Student: The target is dynein light chain roadblock from Oligohymenophorea: MSEVEETLNRIKTHKSVQGIVIVNNEGNIIRTTYEGDQKSLGEKIAINIPQLAAKAKSTVRDLDENNHLVFLRIKSDRNEIMVAPDKDFMLIVVQGKSDKKEDAD

The starting minibinder is: SDEEVAERYEELSEEVKEKAEASDKPYLKLAHFRFSFYKKYAEYAEEDGNDPVAKDIARVFFFFGLESFKKSQ

Backbone model:
């Protein structure tokens, strides 16, 4: 428990990380860094990302019944969303500009 | 450290896999699932320029997997 919490805290501290949302299988937020003025953004993530991930999971299995989605990465003009589905929860990490992946150069 | 996690994974992964294959216990299956995801995320992070966020996601799966393994005992 404490090592999981330590690692989640490490993710929050990466300069590129804008926020984290963890949802359970019922769509409820277990944990989020989105507070105050950003609370509604965290709620939108919790509503929309699991729907997209569920479709991605089913598509992977429909293409190969012995295959499983490991993760989903969504890259947009502003950010990148990493979606890590577990059997009991879904870990969603939003990154801003990547320090390592050269946008322009 | 990431090296310590990798060493612990290497020490445990075969035992967890064998037990999960020999049993229908949910916590063993879950531990095996999470350890396999740790490995996949760790490898992906390395291929993606050693992405530190992906590495930390891998660690989350390892420690949740270890928790499941402890519950299975």
């Amino acid at each position: 428990m404490s090592e999981v919490e330590e690692t989640l805290n490490r993710i929050k501290t990466h300069k590129s990380v804008q926020g984290i949302v963890i949802v359970n299988n019922e769509g409820n937020i277990i944990r989020t860094t989105y507070e105050g003025d950003q609370k509604s953004l965290g709620e939108k993530i919790a509503i929309n990302i699991p729907q997209l991930a569920a479709k991605a999971k089913s598509t992977v299995r429909d293409l190969d019944e012995n295959n499983h989605l490991v993760f989903l990465r969504i890259k947009s003009d502003r950010n990148e969303i990493m979606v890590a589905p577990d059997k009991d929860f879904m870990l969603i990490v939003v990154q801003g500009k990547s320090d390592k992946k050269e946008d322009a150069d | 450290s990431d090296e310590e996690v990798a060493e612990r994974y290497e020490e445990l992964s075969e035992e967890v896999k064998e037990k999960a294959e020999a049993s229908d216990k949910p916590y063993l299956k879950l531990a095996h699932f999470r350890f396999s995801f740790y490995k996949k995320y760790a490898e992906y992070a390395e291929e993606d320029g050693n992405d530190p966020v992906a590495k930390d996601i891998a660690r989350v799966f390892f420690f949740f997997g270890l928790e499941s393994f402890k519950k299975s005992q």

Tutor: Every structure and outcome here is a computational prediction, with nothing measured in an experiment.

Student: The first round is Y44D+E67F. Binder Y44 rests on target F71 and hydrogen-bonds to R73, while E67 has no stable partner. What happens?

Tutor: Computed binding is about the same, so the starting design remains the baseline. D44 forms a salt bridge with target R73 as binder D51 loses its own, and F67 reaches target M1. The gains and losses may cancel.

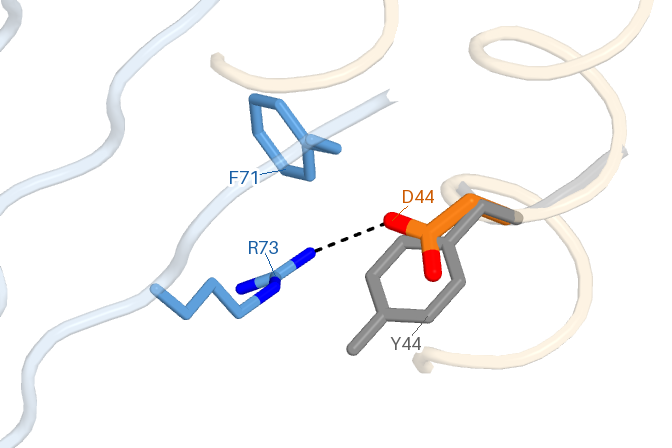
Y44D beside target F71 and R73, with the old side chain gray, the new one orange and target residues blue. Throughout, dashed lines are the polar contacts of just the one model drawn; a bond that most other predictions lack is treated as absent in the text.

Student: What about K25N, in a binder loop with no lasting target contact?

Tutor: The modelled interaction is essentially unchanged, and the mutation is not kept. Asparagine finds no partner either, which probably explains why.

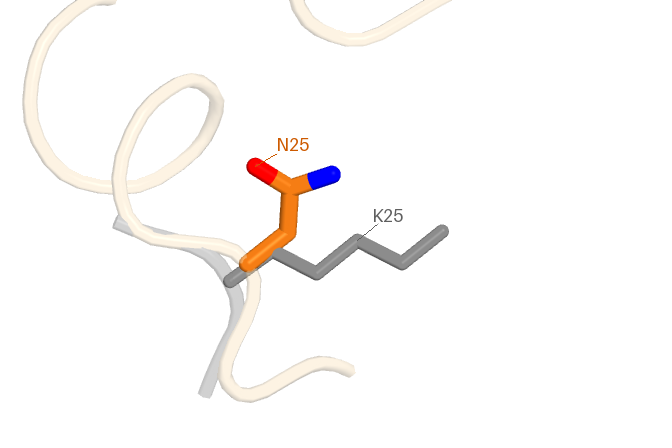
K25N, with no target residue near enough to draw.

Student: Next is R34K+A54L+F63A. Binder R34 pairs with target D86 and D88, A54 grazes target M82, and F63 lies against target E3 and V4.

Tutor: This variant is predicted to bind worse. K34 keeps only the D88 salt bridge, L54 reaches target F71 and M82, and A63 retains its neighbors with a much smaller side chain. The lost bridge or reduced hydrophobic surface could be responsible.

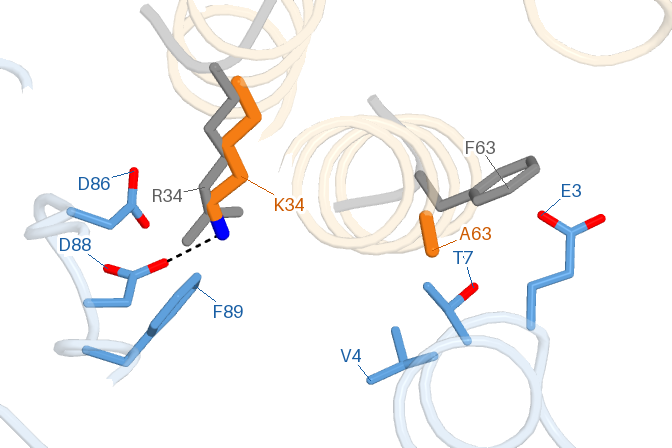
R34K and F63A with target E3, V4, D86 and D88.

Student: And R34S+P52E+D56E? Besides R34's salt bridges, this involves P52, which touches target H14, and D56, which meets target T7 and I11, pairs with R10 and hydrogen-bonds to H14.

Tutor: Computed binding drops sharply, and the binder shifts position. S34 and E52 make no stable contact, while E56 keeps target R10 and I11 but loses the H14 bond. Removing polar anchors from two helices at once may let the binder slide.

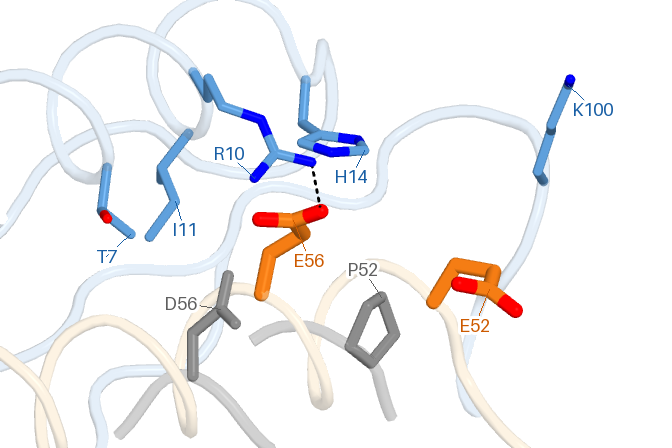
D56E and P52E near target R10, I11 and H14.

Student: How does F33N+P52S+F61W fare? Binder F33 leans on target D86 and K87, P52 on target H14, and F61 on target A84 and D86.

Tutor: The modelled interaction gets weaker. N33 and S52 only brush the target. W61 adds target F89 and L91, but binder Y41 loses its hydrogen bond to the target's V70 backbone. The larger ring may disturb the fit, though the two polar replacements could also be to blame.

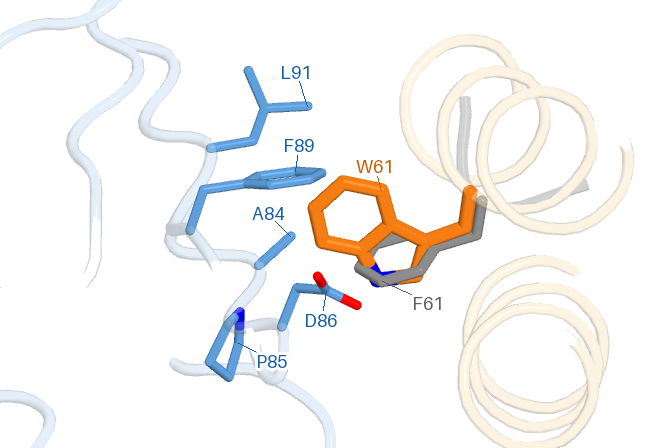
F61W among target A84, D86, F89 and L91.

Student: Consider V53Q+E67M, both in helix 3. V53 sits against target H14 and Q95, and E67 has no regular contact.

Tutor: Predicted binding is far worse, and the binder cannot be placed reliably, so there are no new contacts to read. Glutamine may be too long or polar for the valine's space, but this pair does not isolate it.

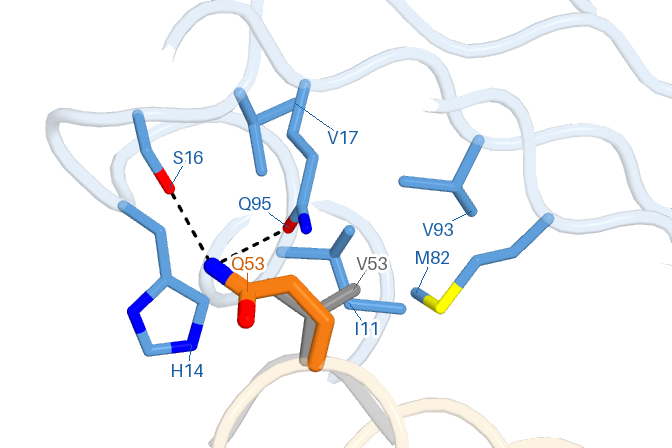
V53Q with target H14, V17, M82 and Q95.

Student: What of L30K+R34K+E67P? L30 touches target K87, R34 bridges to target D86 and D88, and E67 is unpartnered.

Tutor: Computed binding falls a long way, leaving no dependable arrangement of the complex. On general chemistry, K30 could repel target K87, and proline could disrupt binder helix 3.

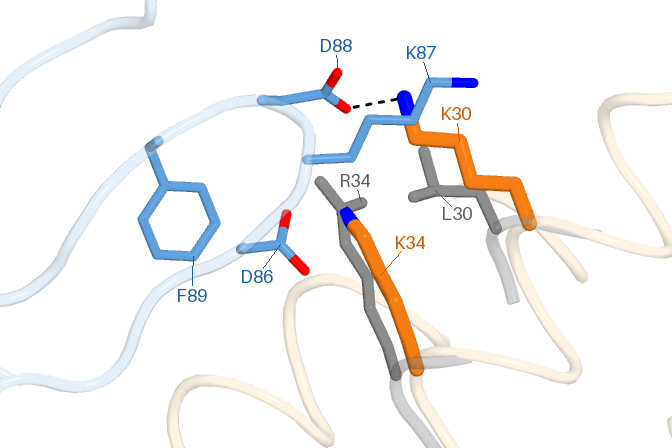
R34K and L30K by target D86, K87 and D88.

Student: Then R34Y+Y44F+D51E. R34 holds the same two aspartates, Y44 contacts target F71 and R73, and loop residue D51 forms a salt bridge with that R73.

Tutor: The modelled interaction is much weaker, with no trustworthy placement. Tyrosine cannot supply R34's charge, and phenylalanine lacks Y44's hydroxyl, so lost polar contacts are a plausible cause.

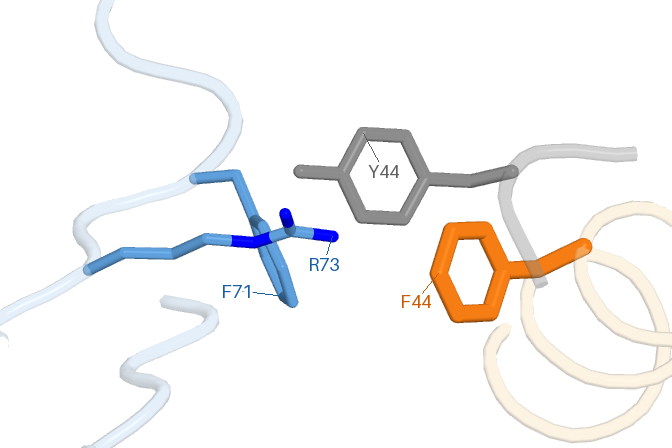
Y44F beside target F71 and R73.

Student: L30F+F33N+R34E changes the stretch of helix 2 that lies along the target loop of D86, K87 and D88. How does it compare?

Tutor: It is predicted to bind far worse, and its position on the target is uncertain. E34 would put a negative charge near two target aspartates, making repulsion a reasonable guess, although the other mutations may contribute.

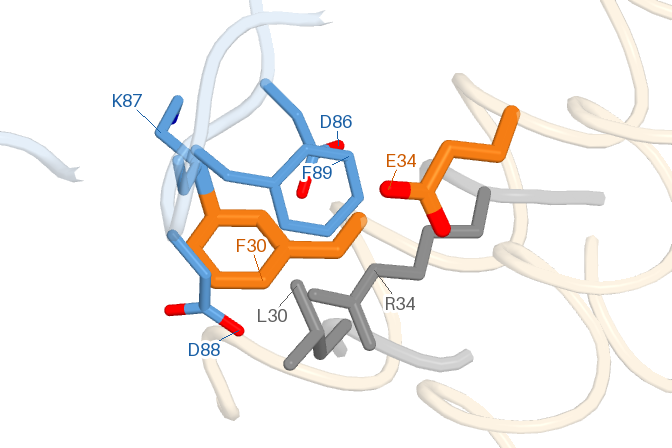
R34E and L30F with target D86, K87, D88 and F89.

Student: What does V53H do alone, replacing the valine next to target H14 and Q95?

Tutor: Computed binding goes down steeply, and no reliable complex emerges. Here one mutation is enough. Together with the glutamine variant, it suggests a tight site that suits a compact, nonpolar side chain.

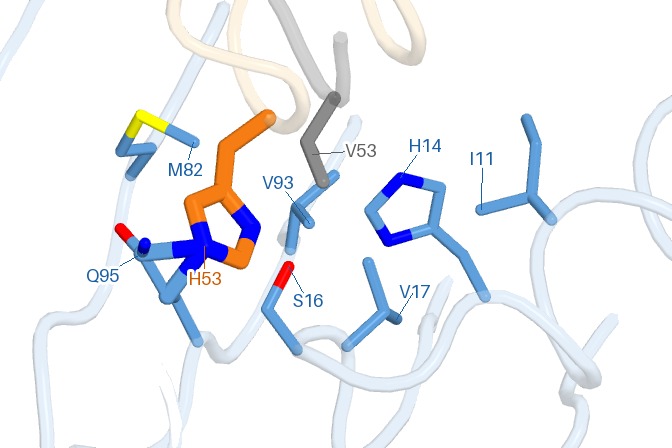
V53H with target H14, V17, M82 and Q95.

Student: F33H+Y44W+F64H swaps three rings. F33 contacts target D86 and K87, Y44 target F71 and R73, and F64 target V4 and F89.

Tutor: Predicted binding hardly moves, so the baseline stays. H33 keeps target K87, W44 keeps target F71 without the R73 bond, and H64 keeps both partners. These positions seem to tolerate some other rings.

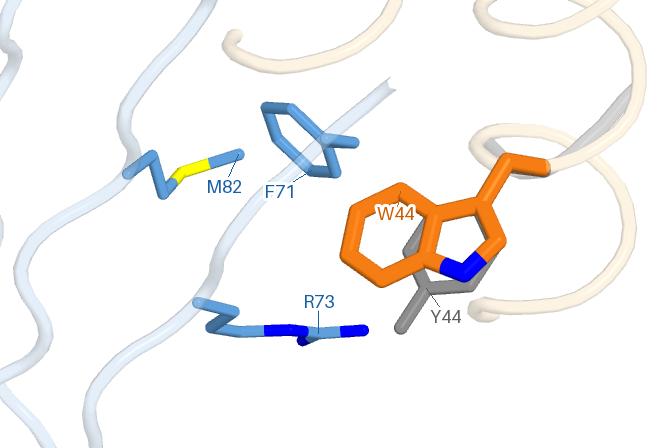
Y44W near target F71, R73 and M82.

Student: How about F37R? That phenylalanine in helix 2 rests against target V70.

Tutor: The modelled interaction gets much stronger, and this becomes the baseline. R37 still touches V70 and adds hydrogen bonds to the backbone of target L69 and P85. Arginine's long stem probably preserves the nonpolar contact while its tip donates to carbonyl oxygens, which phenylalanine cannot do.

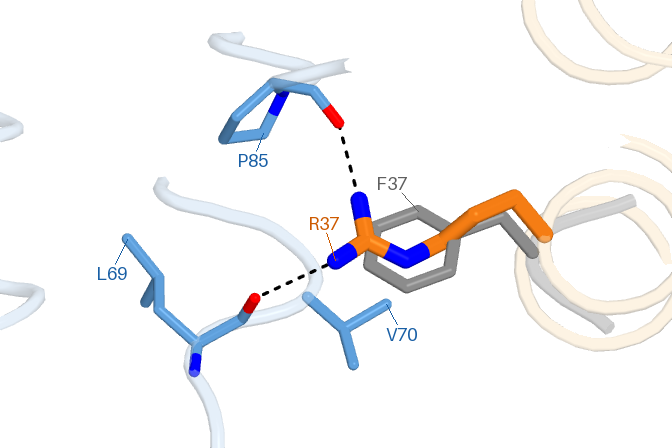
F37R with target L69, V70 and P85.

Student: On that baseline, what does D56T do? The aspartate touches target T7 and I11, pairs with R10 and hydrogen-bonds to H14.

Tutor: It is predicted to bind much worse. T56 retains only target I11. Threonine is uncharged, and losing both the salt bridge and the hydrogen bond is the likely cost.

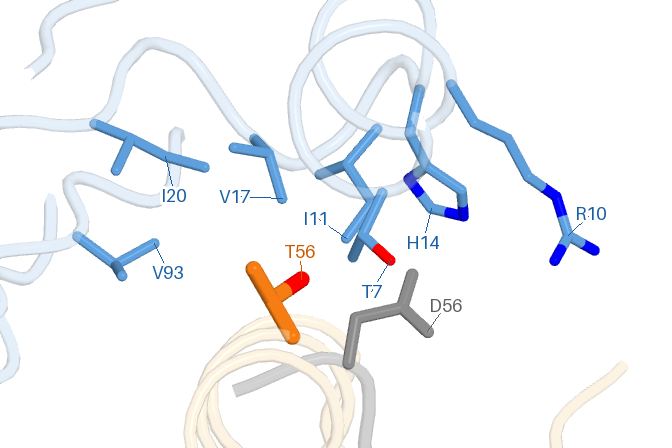
D56T near target T7, R10, I11 and H14.

Student: Next comes K40F+V60L+F64L. K40 lies against target V70, V60 against target T7, L8 and L91, and F64 against target V4 and F89.

Tutor: Computed binding goes up, and all three join the baseline. F40 covers target V70 and F71, L60 trades target L91 for V4, and L64 keeps the same partners. Binder R37 gains a bond to the target's V70 backbone as binder Y41 loses one. A better hydrophobic fit is plausible, but no single mutation can take the credit.

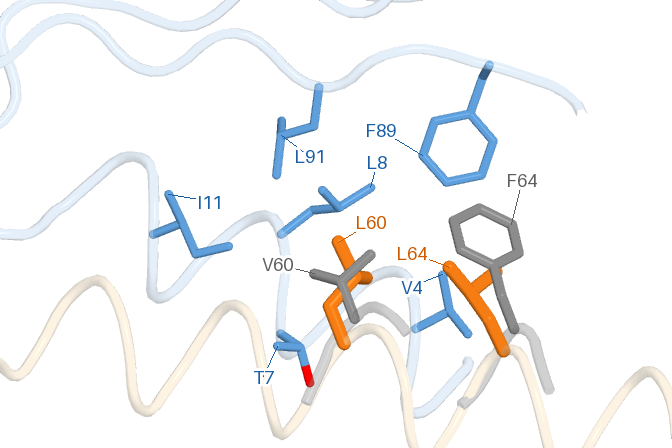
V60L and F64L among target V4, T7, L8 and F89.

Student: And L60E+F61S? Binder L60 now meets target V4, T7 and L8, while F61 meets target D86.

Tutor: The modelled interaction weakens greatly. E60 touches only target F89, S61 has no lasting contact, and binder R37 loses its bond to target L69. A charge and a small polar group probably serve this largely hydrophobic patch poorly.

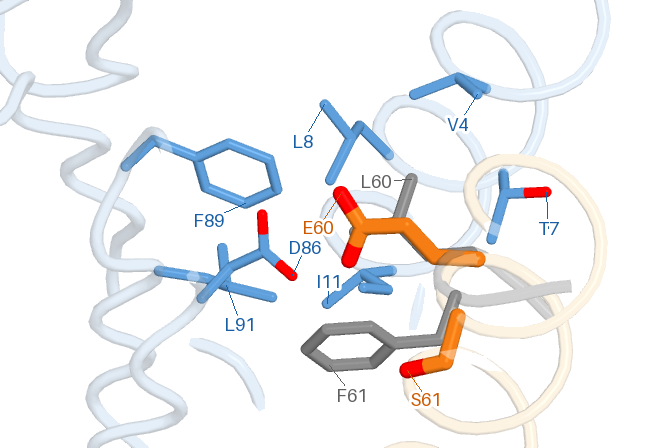
L60E and F61S with target V4, L8, D86 and F89.

Student: What about R37L+D56V? R37 bonds to the backbone of target L69, V70 and P85, and D56 engages target R10, I11 and H14.

Tutor: There is a large fall in computed binding. L37 only skims the target, and V56 touches target R10 and I11 without the salt bridge or the H14 bond. Neither new side chain can hydrogen-bond, which fits the single mutations at these positions.

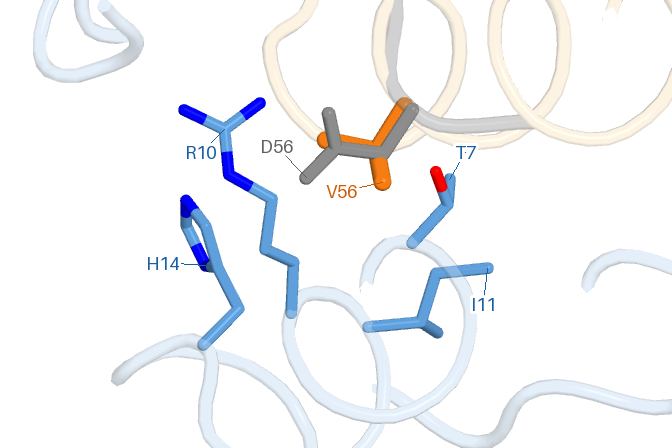
D56V beside target R10, I11 and H14.

Student: Does F69Y matter? Binder F69, in helix 3, has no consistent target contact.

Tutor: Predicted binding stays level, and the baseline is unchanged. Y69 also stays clear of the target, so its hydroxyl presumably has nothing to add there.

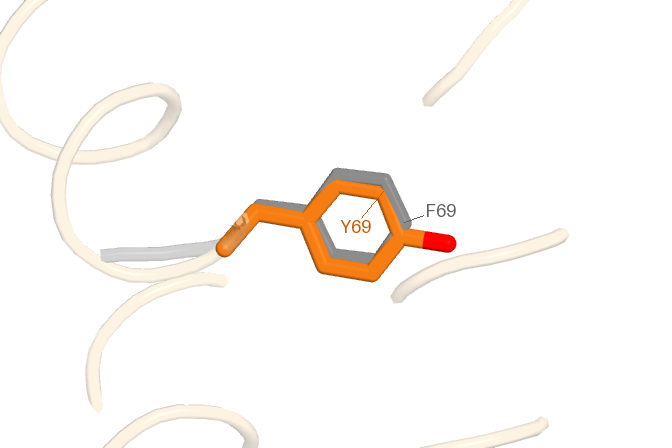
F69Y, with no target residue close enough to show.

Student: Now D51N+A54I. D51 pairs with target R73 and touches K100, while A54 has no stable partner in this baseline.

Tutor: The pair is predicted to bind better and is carried forward. N51 only grazes target R73 and D103, but I54 settles against target F71 and M82, and binder Y41 regains its backbone bond to target V70. Filling hydrophobic space may outweigh the lost salt bridge. That is tentative, since neither mutation appears alone and L54 reaches the same residues in a combination with weaker computed binding.

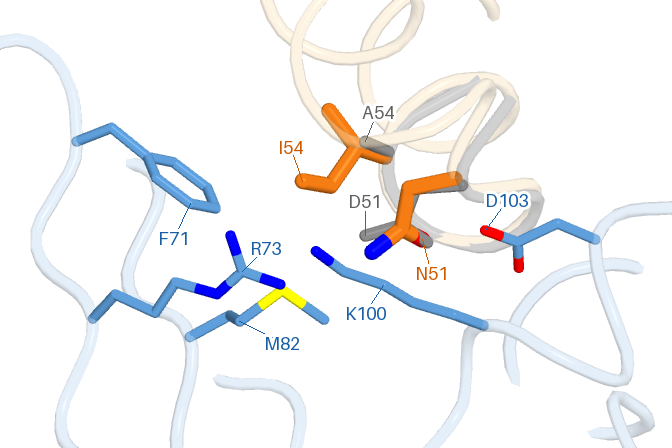
D51N and A54I with target F71, R73, M82 and D103.

Student: What follows from R34L+Y41W? R34 bridges to target D86 and D88, and Y41 bonds to the target's V70 backbone while touching V70, F71 and A84.

Tutor: Computed binding is far lower, and the binder moves on the target. L34 loses both bridges, and W41 contacts target M82 and A84 without the backbone bond. The missing charge, the bulkier ring or both could displace helix 2.

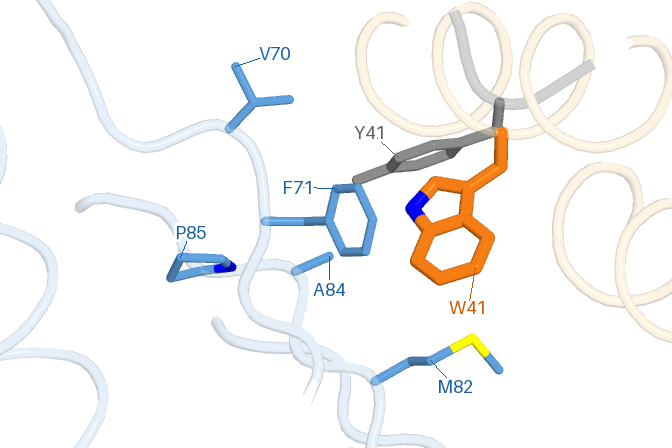
Y41W among target V70, F71, M82 and A84.

Student: Which design ranks highest overall?

Tutor: The one carrying F37R+K40F+D51N+A54I+V60L+F64L, which has a confidently modelled interface and is predicted to bind far better than the start: SDEEVAERYEELSEEVKEKAEASDKPYLKLAHFRFSRYKFYAEYAEEDGNNPVIKDIARLFFFLGLESFKKSQ

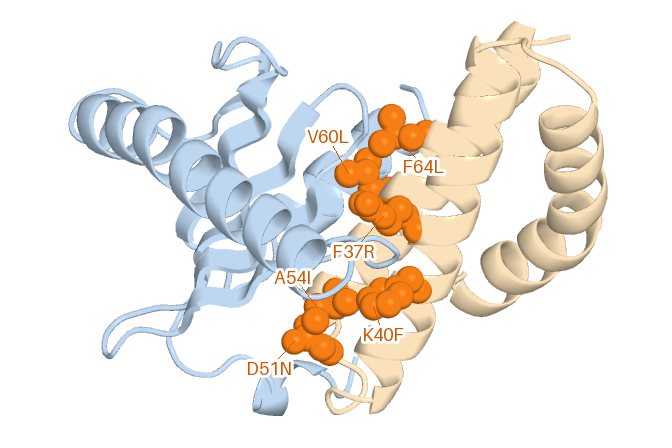
The whole final complex, with the target pale blue, the binder pale orange and side chains that differ from the start as orange spheres.

Student: So what does this target want from a binder?

Tutor: Single mutations give the clearest evidence. The predictions favor arginine at binder position 37 to reach the backbone of target L69 and P85, aspartate at 56 for target R10 and H14, and a compact valine at 53, near target H14, V17 and M82.

With less certainty, since the evidence comes from combinations, they favor arginine at 34 for target D86 and D88, and tyrosine at 41 for the target's V70 backbone. They also favor hydrophobic cover: binder F40 on target V70, I54 on target F71 and M82, F61 by target A84, and leucines at 60 and 64 around target V4, L8 and F89. Binder positions 33, 44 and 64 allow some variety, and the changes at 25 and 69 make little difference.

The predictions argue against larger polar residues at 53, charged or small polar ones at 60 and 61, and replacements that remove the salt bridges or hydrogen bonds at 34, 37 and 56.